# Designing a minibinder against the RuvB helicase

A phenylalanine, preceded by two arginines at the end of a helix, marks this site on the bacterial Holliday junction DNA helicase RuvB. All structures and binding outcomes here come from computation, not experiment.

Target sequence: MLDTLCRRFGGGPVGVSTLAVAVGEERETVEEVAEPFLVRLGLLARTPRGRVATLGAWQHLGLTPPAAQTHPPVGGEADVTLFDQ

Starting binder, 92 residues: SIEELLAPETLDEVRRRVREVMKRRGGLIINRDSTTIYPPMPGSGGPVQINRYAWRPPQKKDEKEPVRWLIQVNIFRDLKNRLVIVIDEFRQ

Co-folded model of the target and the binder:
Amino acid sequence: MLDTLCRRFGGGPVGVSTLAVAVGEERETVEEVAEPFLVRLGLLARTPRGRVATLGAWQHLGLTPPAAQTHPPVGGEADVTLFDQ
Amino acid sequence: SIEELLAPETLDEVRRRVREVMKRRGGLIINRDSTTIYPPMPGSGGPVQINRYAWRPPQKKDEKEPVRWLIQVNIFRDLKNRLVIVIDEFRQ
């Protein structure tokens, strides 16, 4: 699970249901077994925007975390025309 | 490949599902961001297309702070190489 979070999802944020689908596990197994274990080890954090790999997770896998990307929000207002097309 | 993740029919299904969330919950999309993540190494699985929508549900009571939701649509191939669309809904 930690490998998938870091490699496929860039360390998150991502929901537990998405991770379960990605690793081929039941959501309950991920949420009740794998995630609490990784949180206790300091390798996974729960945030309001989903699950996020910690710096320790990247170091544990021997990977370099992606550089922080300063990306200002686009427009600032919703573009509802995406749904009129 | 990535072309299938961004195919017009896939994007139409994403739009349909986001509209279903909006209809079910009400509210307004206030921002959208799109990212493609390519795995850094071979054998790490395929790319993931991630669409994030900042969303505010309708205010139902006195207006202090409106509730904000994040809708994240994840598009990728699962372990059986099936194209899947999984929606994560987060409350802020």

Each step mutates the binder and is compared with the reference, the best design so far. Mutations are carried forward only when a step yields a new reference.

## Step 1: F90Y

Binder Phe90, on strand 4, rests against target Gly15, Arg49 and Gly50. What does adding a hydroxyl do?

Result: Predicted binding is about the same. The pose shifts, and Tyr90 hydrogen-bonds to the Gly15 backbone while still covering Arg49 and Gly50. Either ring seems to serve.

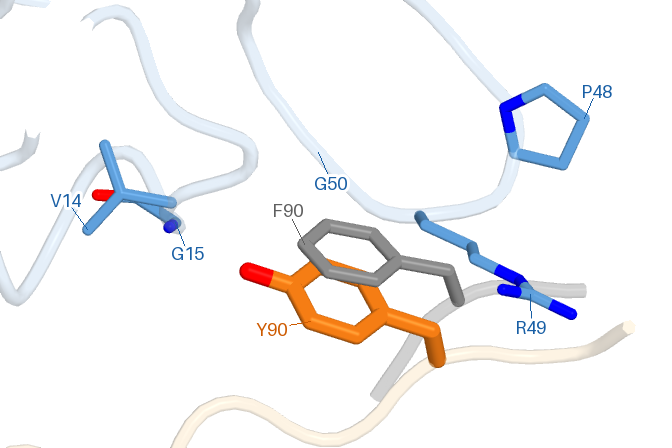
F90Y, old side chain gray and new orange, with target Gly15, Arg49 and Gly50 in blue. Only one of the repeated predictions is pictured each time, with dashes for its possible hydrogen bonds; only those that persist from model to model count as bonds in the text.

## Step 2: N74L, F76L, R77P, F90I

Binder Asn74 hydrogen-bonds to target Thr18, Phe76 lies among target Arg8, Phe9, Thr18, Val21 and Ala22, Arg77's backbone bonds to target Arg8, and Phe90 covers target Arg49. What if all four become aliphatic?

Result: The predicted effect is strongly negative. No reliable bound arrangement emerges, and the blame cannot be assigned from this step alone.

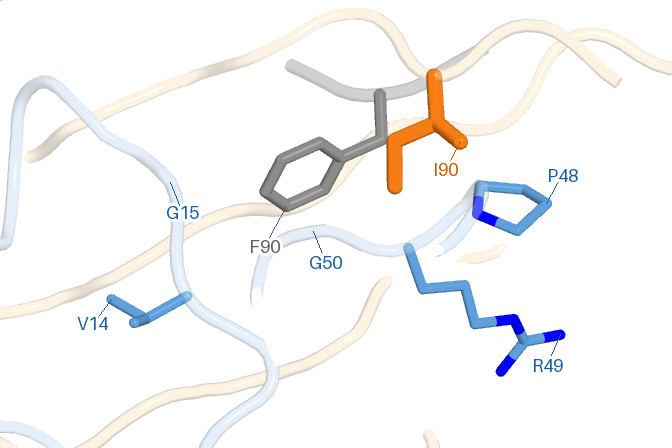
F90I, overlaid on the earlier pose, near target Gly15 and Arg49.

## Step 3: I37M

Binder Ile37, on strand 1, touches target Phe9. How does flexible methionine compare?

Result: Little change in binding is expected. In a shifted pose, Met37 leaves Phe9 and its backbone bonds to target His71, while binder Gly45 bonds to target Arg8. Gains and losses may cancel.

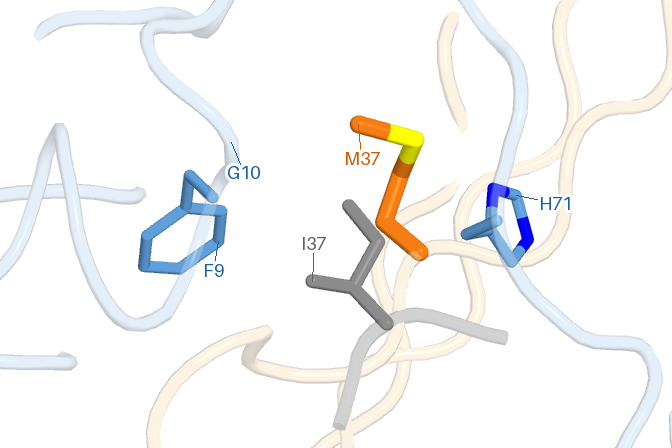
I37M, with the old binder overlaid on the new pose, near target Phe9 and His71.

## Step 4: N74L

Binder Asn74, on strand 3, touches and hydrogen-bonds to target Thr18. What happens with leucine, similar in size but nonpolar?

Result: This mutation alone is predicted to impair binding severely, leaving no dependable pose. The threonine's hydroxyl probably needs a polar neighbour.

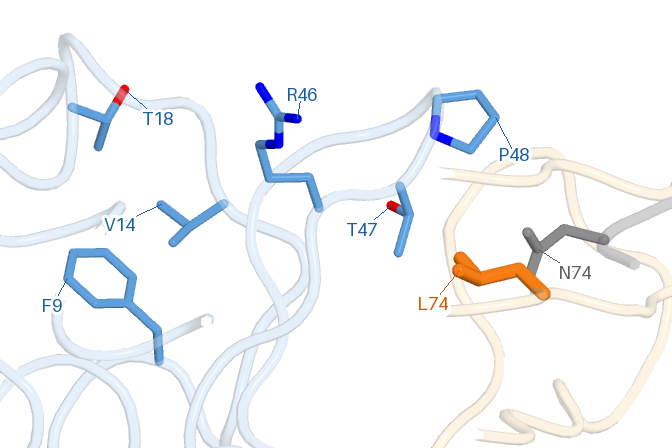
N74L with target Phe9, Val14 and Thr18.

## Step 5: N31E, T35I, L79P, V84R

Binder Asn31 and Thr35, on strand 1, have no lasting target contact. Leu79 touches target Val23, and Val84 grazes target Val21. How does replacing them play out?

Result: The modelled interface improves, and this becomes the reference. In a different pose, Ile35 meets target Val80 and Phe83, Pro79 lies against target Ala22 and Val23, Arg84 leans on Val21, and Glu31 stays free. Added nonpolar contact may explain the gain, though no mutation is isolated.

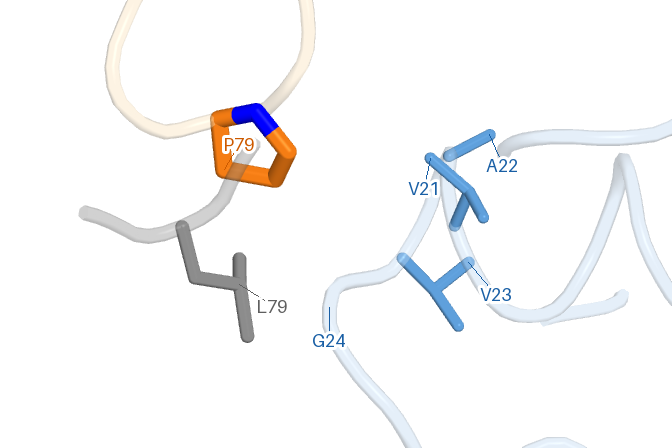
L79P beside target Ala22 and Val23.

## Step 6: Q72Y

Binder Gln72, on strand 3, touches target Val14 and bonds to the backbones of target Gly15 and Arg49. What does tyrosine do here?

Result: The predicted effect is neutral. Tyr72 keeps the Arg49 bond and lies across target Pro13, Val14 and Arg49, perhaps making up for the lost Gly15 bond.

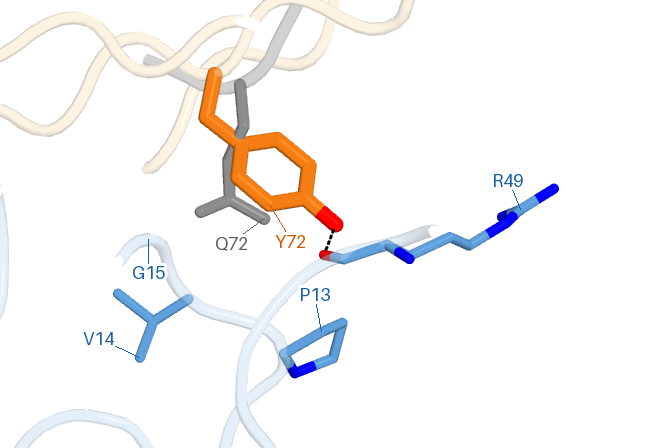
Q72Y with target Pro13, Val14, Gly15 and Arg49.

## Step 7: R77Y

Binder Arg77, on strand 3, bonds through its backbone to target Arg8. What if its side chain becomes tyrosine?

Result: The swap is expected to hurt badly, and the binder cannot be placed with confidence. Tyrosine offers the same backbone, so the contacts do not explain this.

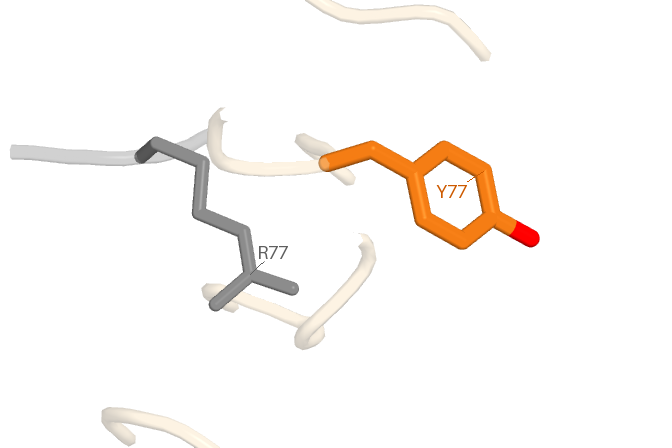
R77Y, overlaid on the earlier pose.

## Step 8: R52I, Q72D, R77E, F90Y

Binder Arg52 bonds to target Phe83, Gln72 to target Gly15 and Arg49, and Arg77 to target Arg8, while Phe90 covers target Gly15, Arg49 and Gly50. How does a more acidic combination fare?

Result: The modelled interface deteriorates sharply. Asp72 disengages and Ile52 touches Phe83 without a hydrogen bond, although Glu77 keeps its backbone bond and Tyr90 bonds to Gly15. The losses at 52 and 72 may contribute.

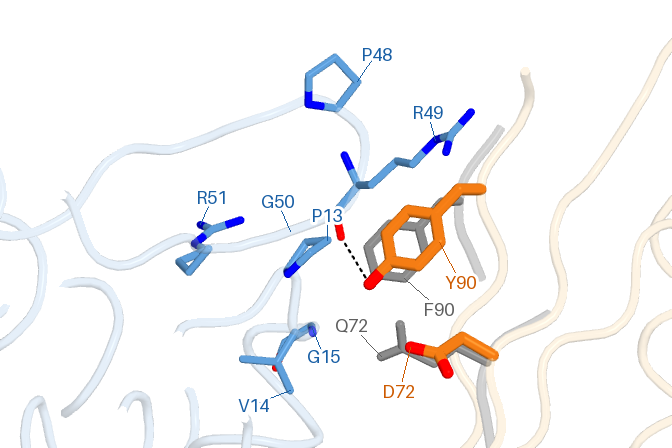
F90Y and Q72D near target Val14, Gly15 and Arg49.

## Step 9: L11F, T36R, N74L, P79R

Binder Leu11, Thr36 and Asn74 touch target Phe83, Pro73 and Thr18 respectively, and Pro79 meets target Ala22 and Val23. What follows from changing them together?

Result: The set is predicted to destabilize the complex greatly, with no trustworthy pose. N74L, damaging alone in step 4, may be sufficient cause.

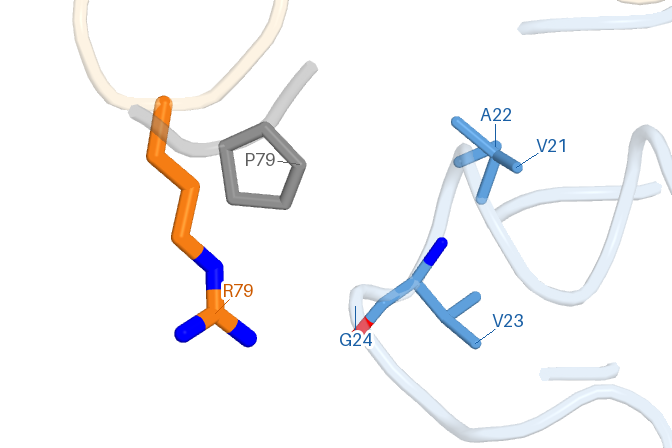
P79R, overlaid on the earlier pose, beside target Ala22 and Val23.

## Step 10: I50L, R52M, F76Y, F90Y

Binder Ile50 and Arg52 contact target Phe83, Phe76 sits on target Thr18, Val21 and Ala22, and Phe90 covers target Arg49. What do these mostly conservative swaps do?

Result: They are predicted to impair binding heavily, and the pose becomes uncertain. Burying Tyr76's hydroxyl against a largely nonpolar patch is one possible cause, untested alone.

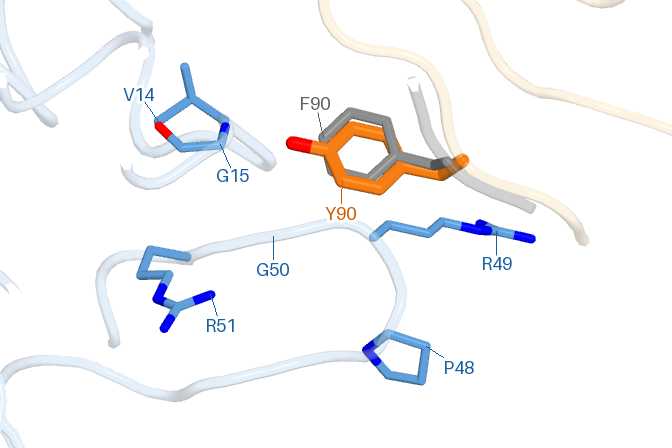
F90Y near target Gly15, Arg49 and Gly50.

## Step 11: Q49F

Binder Gln49, on strand 2, hydrogen-bonds to the backbone of target Pro13. What if a ring replaces its amide?

Result: The predicted effect is large and negative. Phe49 reaches target Phe9, but its side chain cannot hydrogen-bond. The new packing apparently fails to replace that polar link.

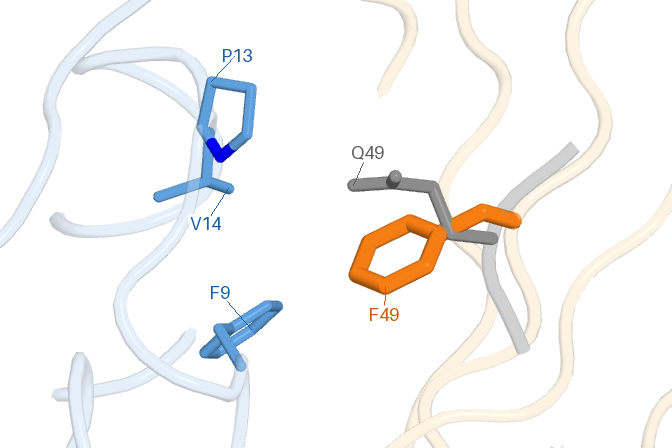
Q49F with target Phe9, Pro13 and Val14.

## Step 12: D88F

Binder Asp88, on strand 4, touches target Gly15 and bonds to target Thr18. How does phenylalanine fare there?

Result: It is expected to hurt greatly, and no convincing pose remains. The start of a target helix, with exposed backbone amides and hydroxyls, probably suits a small carboxylate far better than a bulky ring.

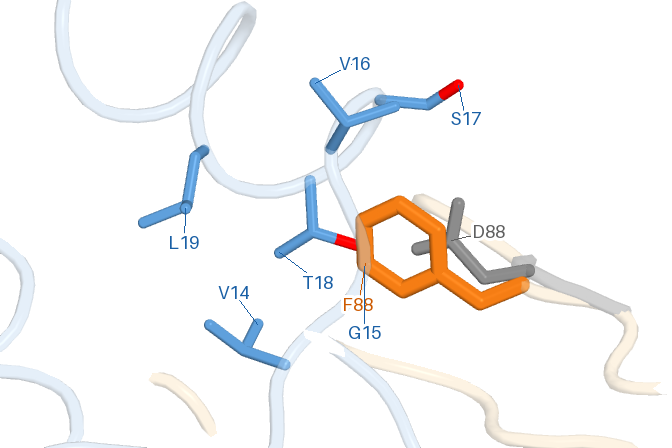
D88F, overlaid on the earlier pose, near target Gly15, Ser17 and Thr18.

## Step 13: I35Q, Q49F, Y53W, Q92L

Binder Ile35 touches target Val80 and Phe83, while Gln49, Tyr53 and Gln92 bond to target Pro13, Arg49 and Pro48 respectively. What comes of replacing all four?

Result: The modelled interface deteriorates markedly. In a shifted pose those bonds vanish: Gln35 and Phe49 merely brush the target, Trp53 disengages, and Leu92 rests on target Arg49. Q49F alone could account for this.

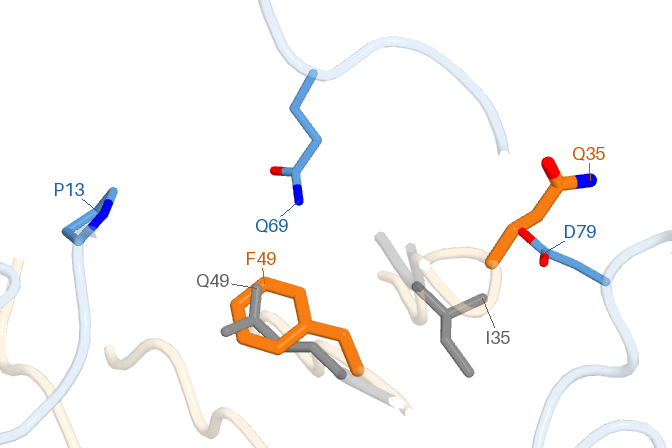
I35Q and Q49F, with the old binder overlaid on the new pose, near target Pro13 and Asp79.

## Step 14: R19M, Y38E, I50N, Y53R

Binder Arg19 has no regular partner, Tyr38 touches target Gln69 and Pro73, Ile50 touches target Phe83, and Tyr53 bonds to target Arg49. What does this mostly polar set do?

Result: It is predicted to destabilize the complex substantially. The pose shifts and none of the new residues holds contact, suggesting that lost nonpolar and aromatic surface matters.

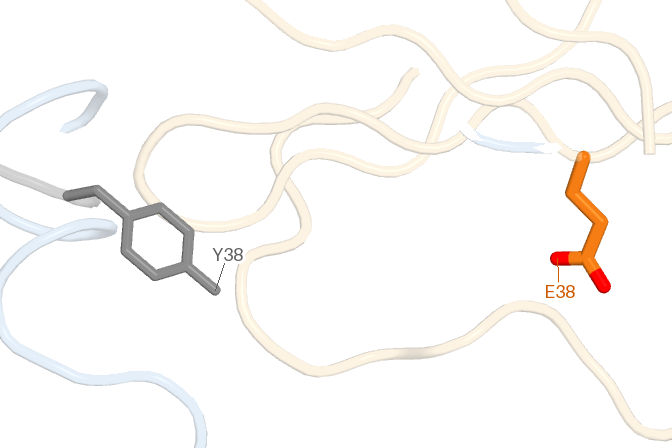
Y38E, with the old binder overlaid on the new pose.

## Step 15: M41R

Binder Met41, in a loop, lies against target His71. What happens with a positive charge here?

Result: The mutation is predicted to improve binding and joins the reference. Arg41 only grazes target Arg7, but binder Asp88 gains bonds to the backbones of target Ser17 and Thr18, and binder Leu11 reaches target Leu82. The benefit may be indirect.

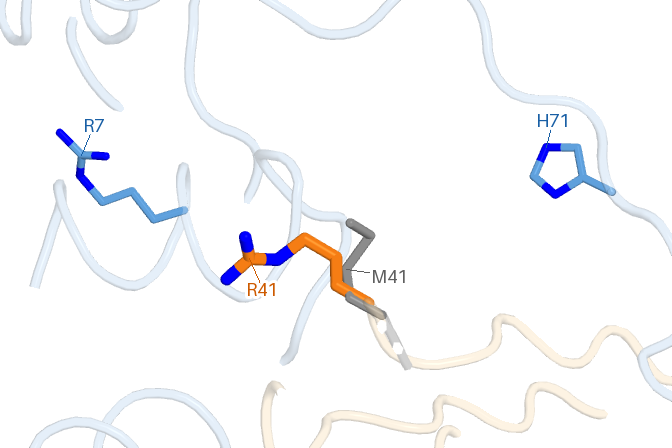
M41R with target Arg7 and His71.

## Step 16: S44T

Binder Ser44, in the same loop, has no persistent target contact. What does an extra methyl group do?

Result: The modelled interface holds level. Thr44 just brushes target Arg8, probably too lightly to matter.

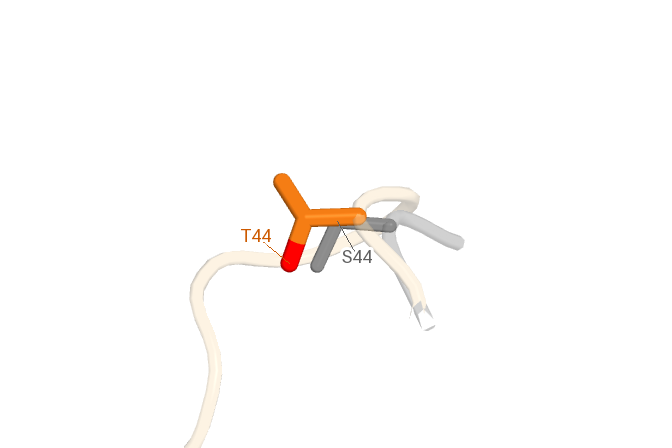
S44T in close-up.

## Step 17: S44T, P47A, R52L, E65T

Binder Pro47 touches target Arg8 and Phe9, Arg52 touches and bonds to target Phe83, and Ser44 and Glu65 lack steady partners. How does this combination compare?

Result: No real change in binding is predicted. Ala47 keeps Phe9, Leu52 touches Phe83 without the bond, Thr44 skims target Arg7 and Arg8, and Thr65 stays free. Opposing effects may balance.

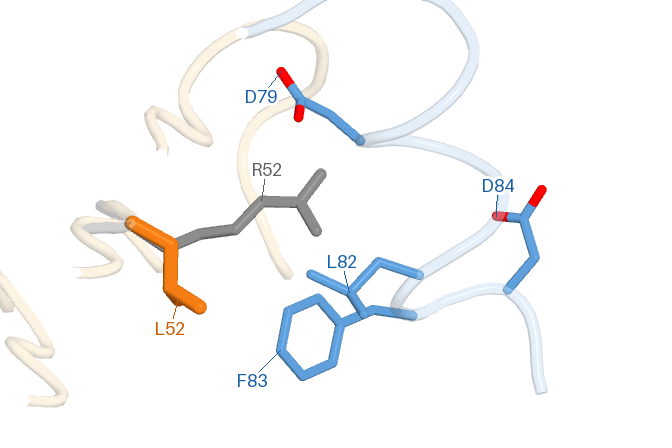
R52L near target Leu82 and Phe83.

## Step 18: P47A

Binder Pro47, on strand 2, rests on target Arg8 and Phe9. What does alanine do by itself?

Result: It is expected to help, giving a new reference. Ala47 keeps Phe9, binder Tyr38 now touches that residue and bonds to its backbone, and binder Asp33 pairs backbones with target Val80. Removing proline's constraint may let neighbouring strands settle. The other mutations in step 17 apparently offset this gain.

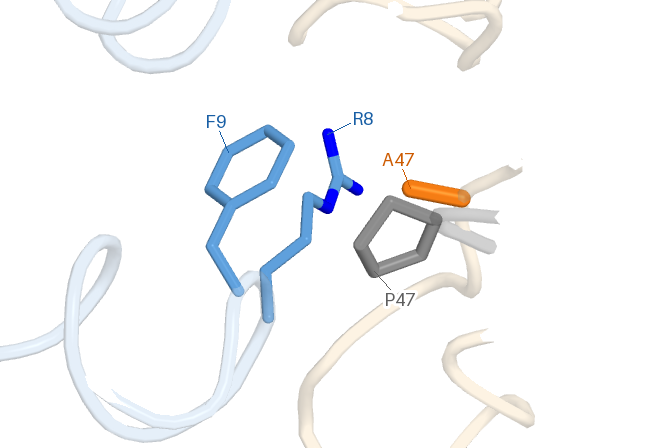
P47A with target Arg8 and Phe9.

## Step 19: A7S

Binder Ala7 sits in a loop without sustained target contact. What does serine change?

Result: Predicted binding stays much the same, probably because Ser7 does not engage the target either.

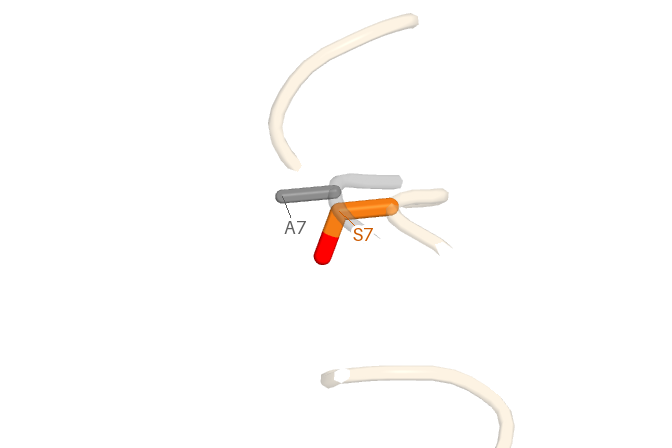
A7S in close-up.

## The best design

The design from step 18 carries N31E, T35I, M41R, P47A, L79P and V84R. It is predicted to bind far better than the start, with a confidently modelled interface.

Final sequence: SIEELLAPETLDEVRRRVREVMKRRGGLIIERDSITIYPPRPGSGGAVQINRYAWRPPQKKDEKEPVRWLIQVNIFRDPKNRLRIVIDEFRQ

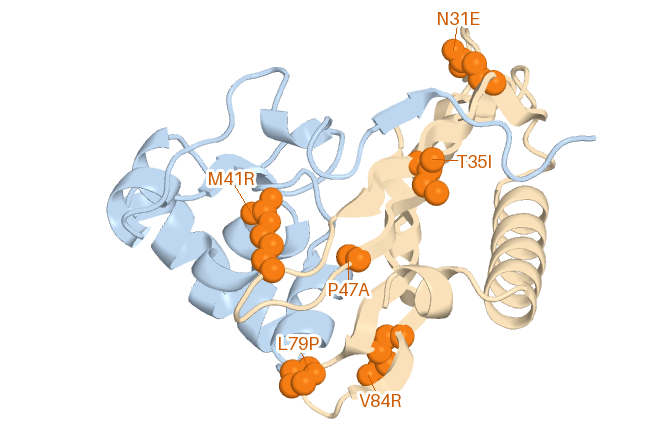
The final complex, target pale blue and binder pale orange, with side chains that differ from the start as orange spheres.

## What does this target want from a binder?

The predictions favor polar side chains at key positions: binder Asn74 against target Thr18, Asp88 against target Ser17 and Thr18, and Gln49 against the target Pro13 backbone. They also favor arginine over tyrosine at binder position 77, for unclear reasons.

Nonpolar contacts surround these links. Binder Phe76 covers target Phe9, Thr18, Val21 and Ala22, Pro79 meets target Val23, and Ile35 meets target Val80, though these positions change only in groups. Alanine is favored over proline at binder position 47, and arginine over methionine at 41. Position 90 accepts phenylalanine or tyrosine, and 72 accepts glutamine or tyrosine.

Above all, the predictions argue against replacing the hydrogen-bonding side chains at binder positions 49, 74 and 88 with hydrophobic ones.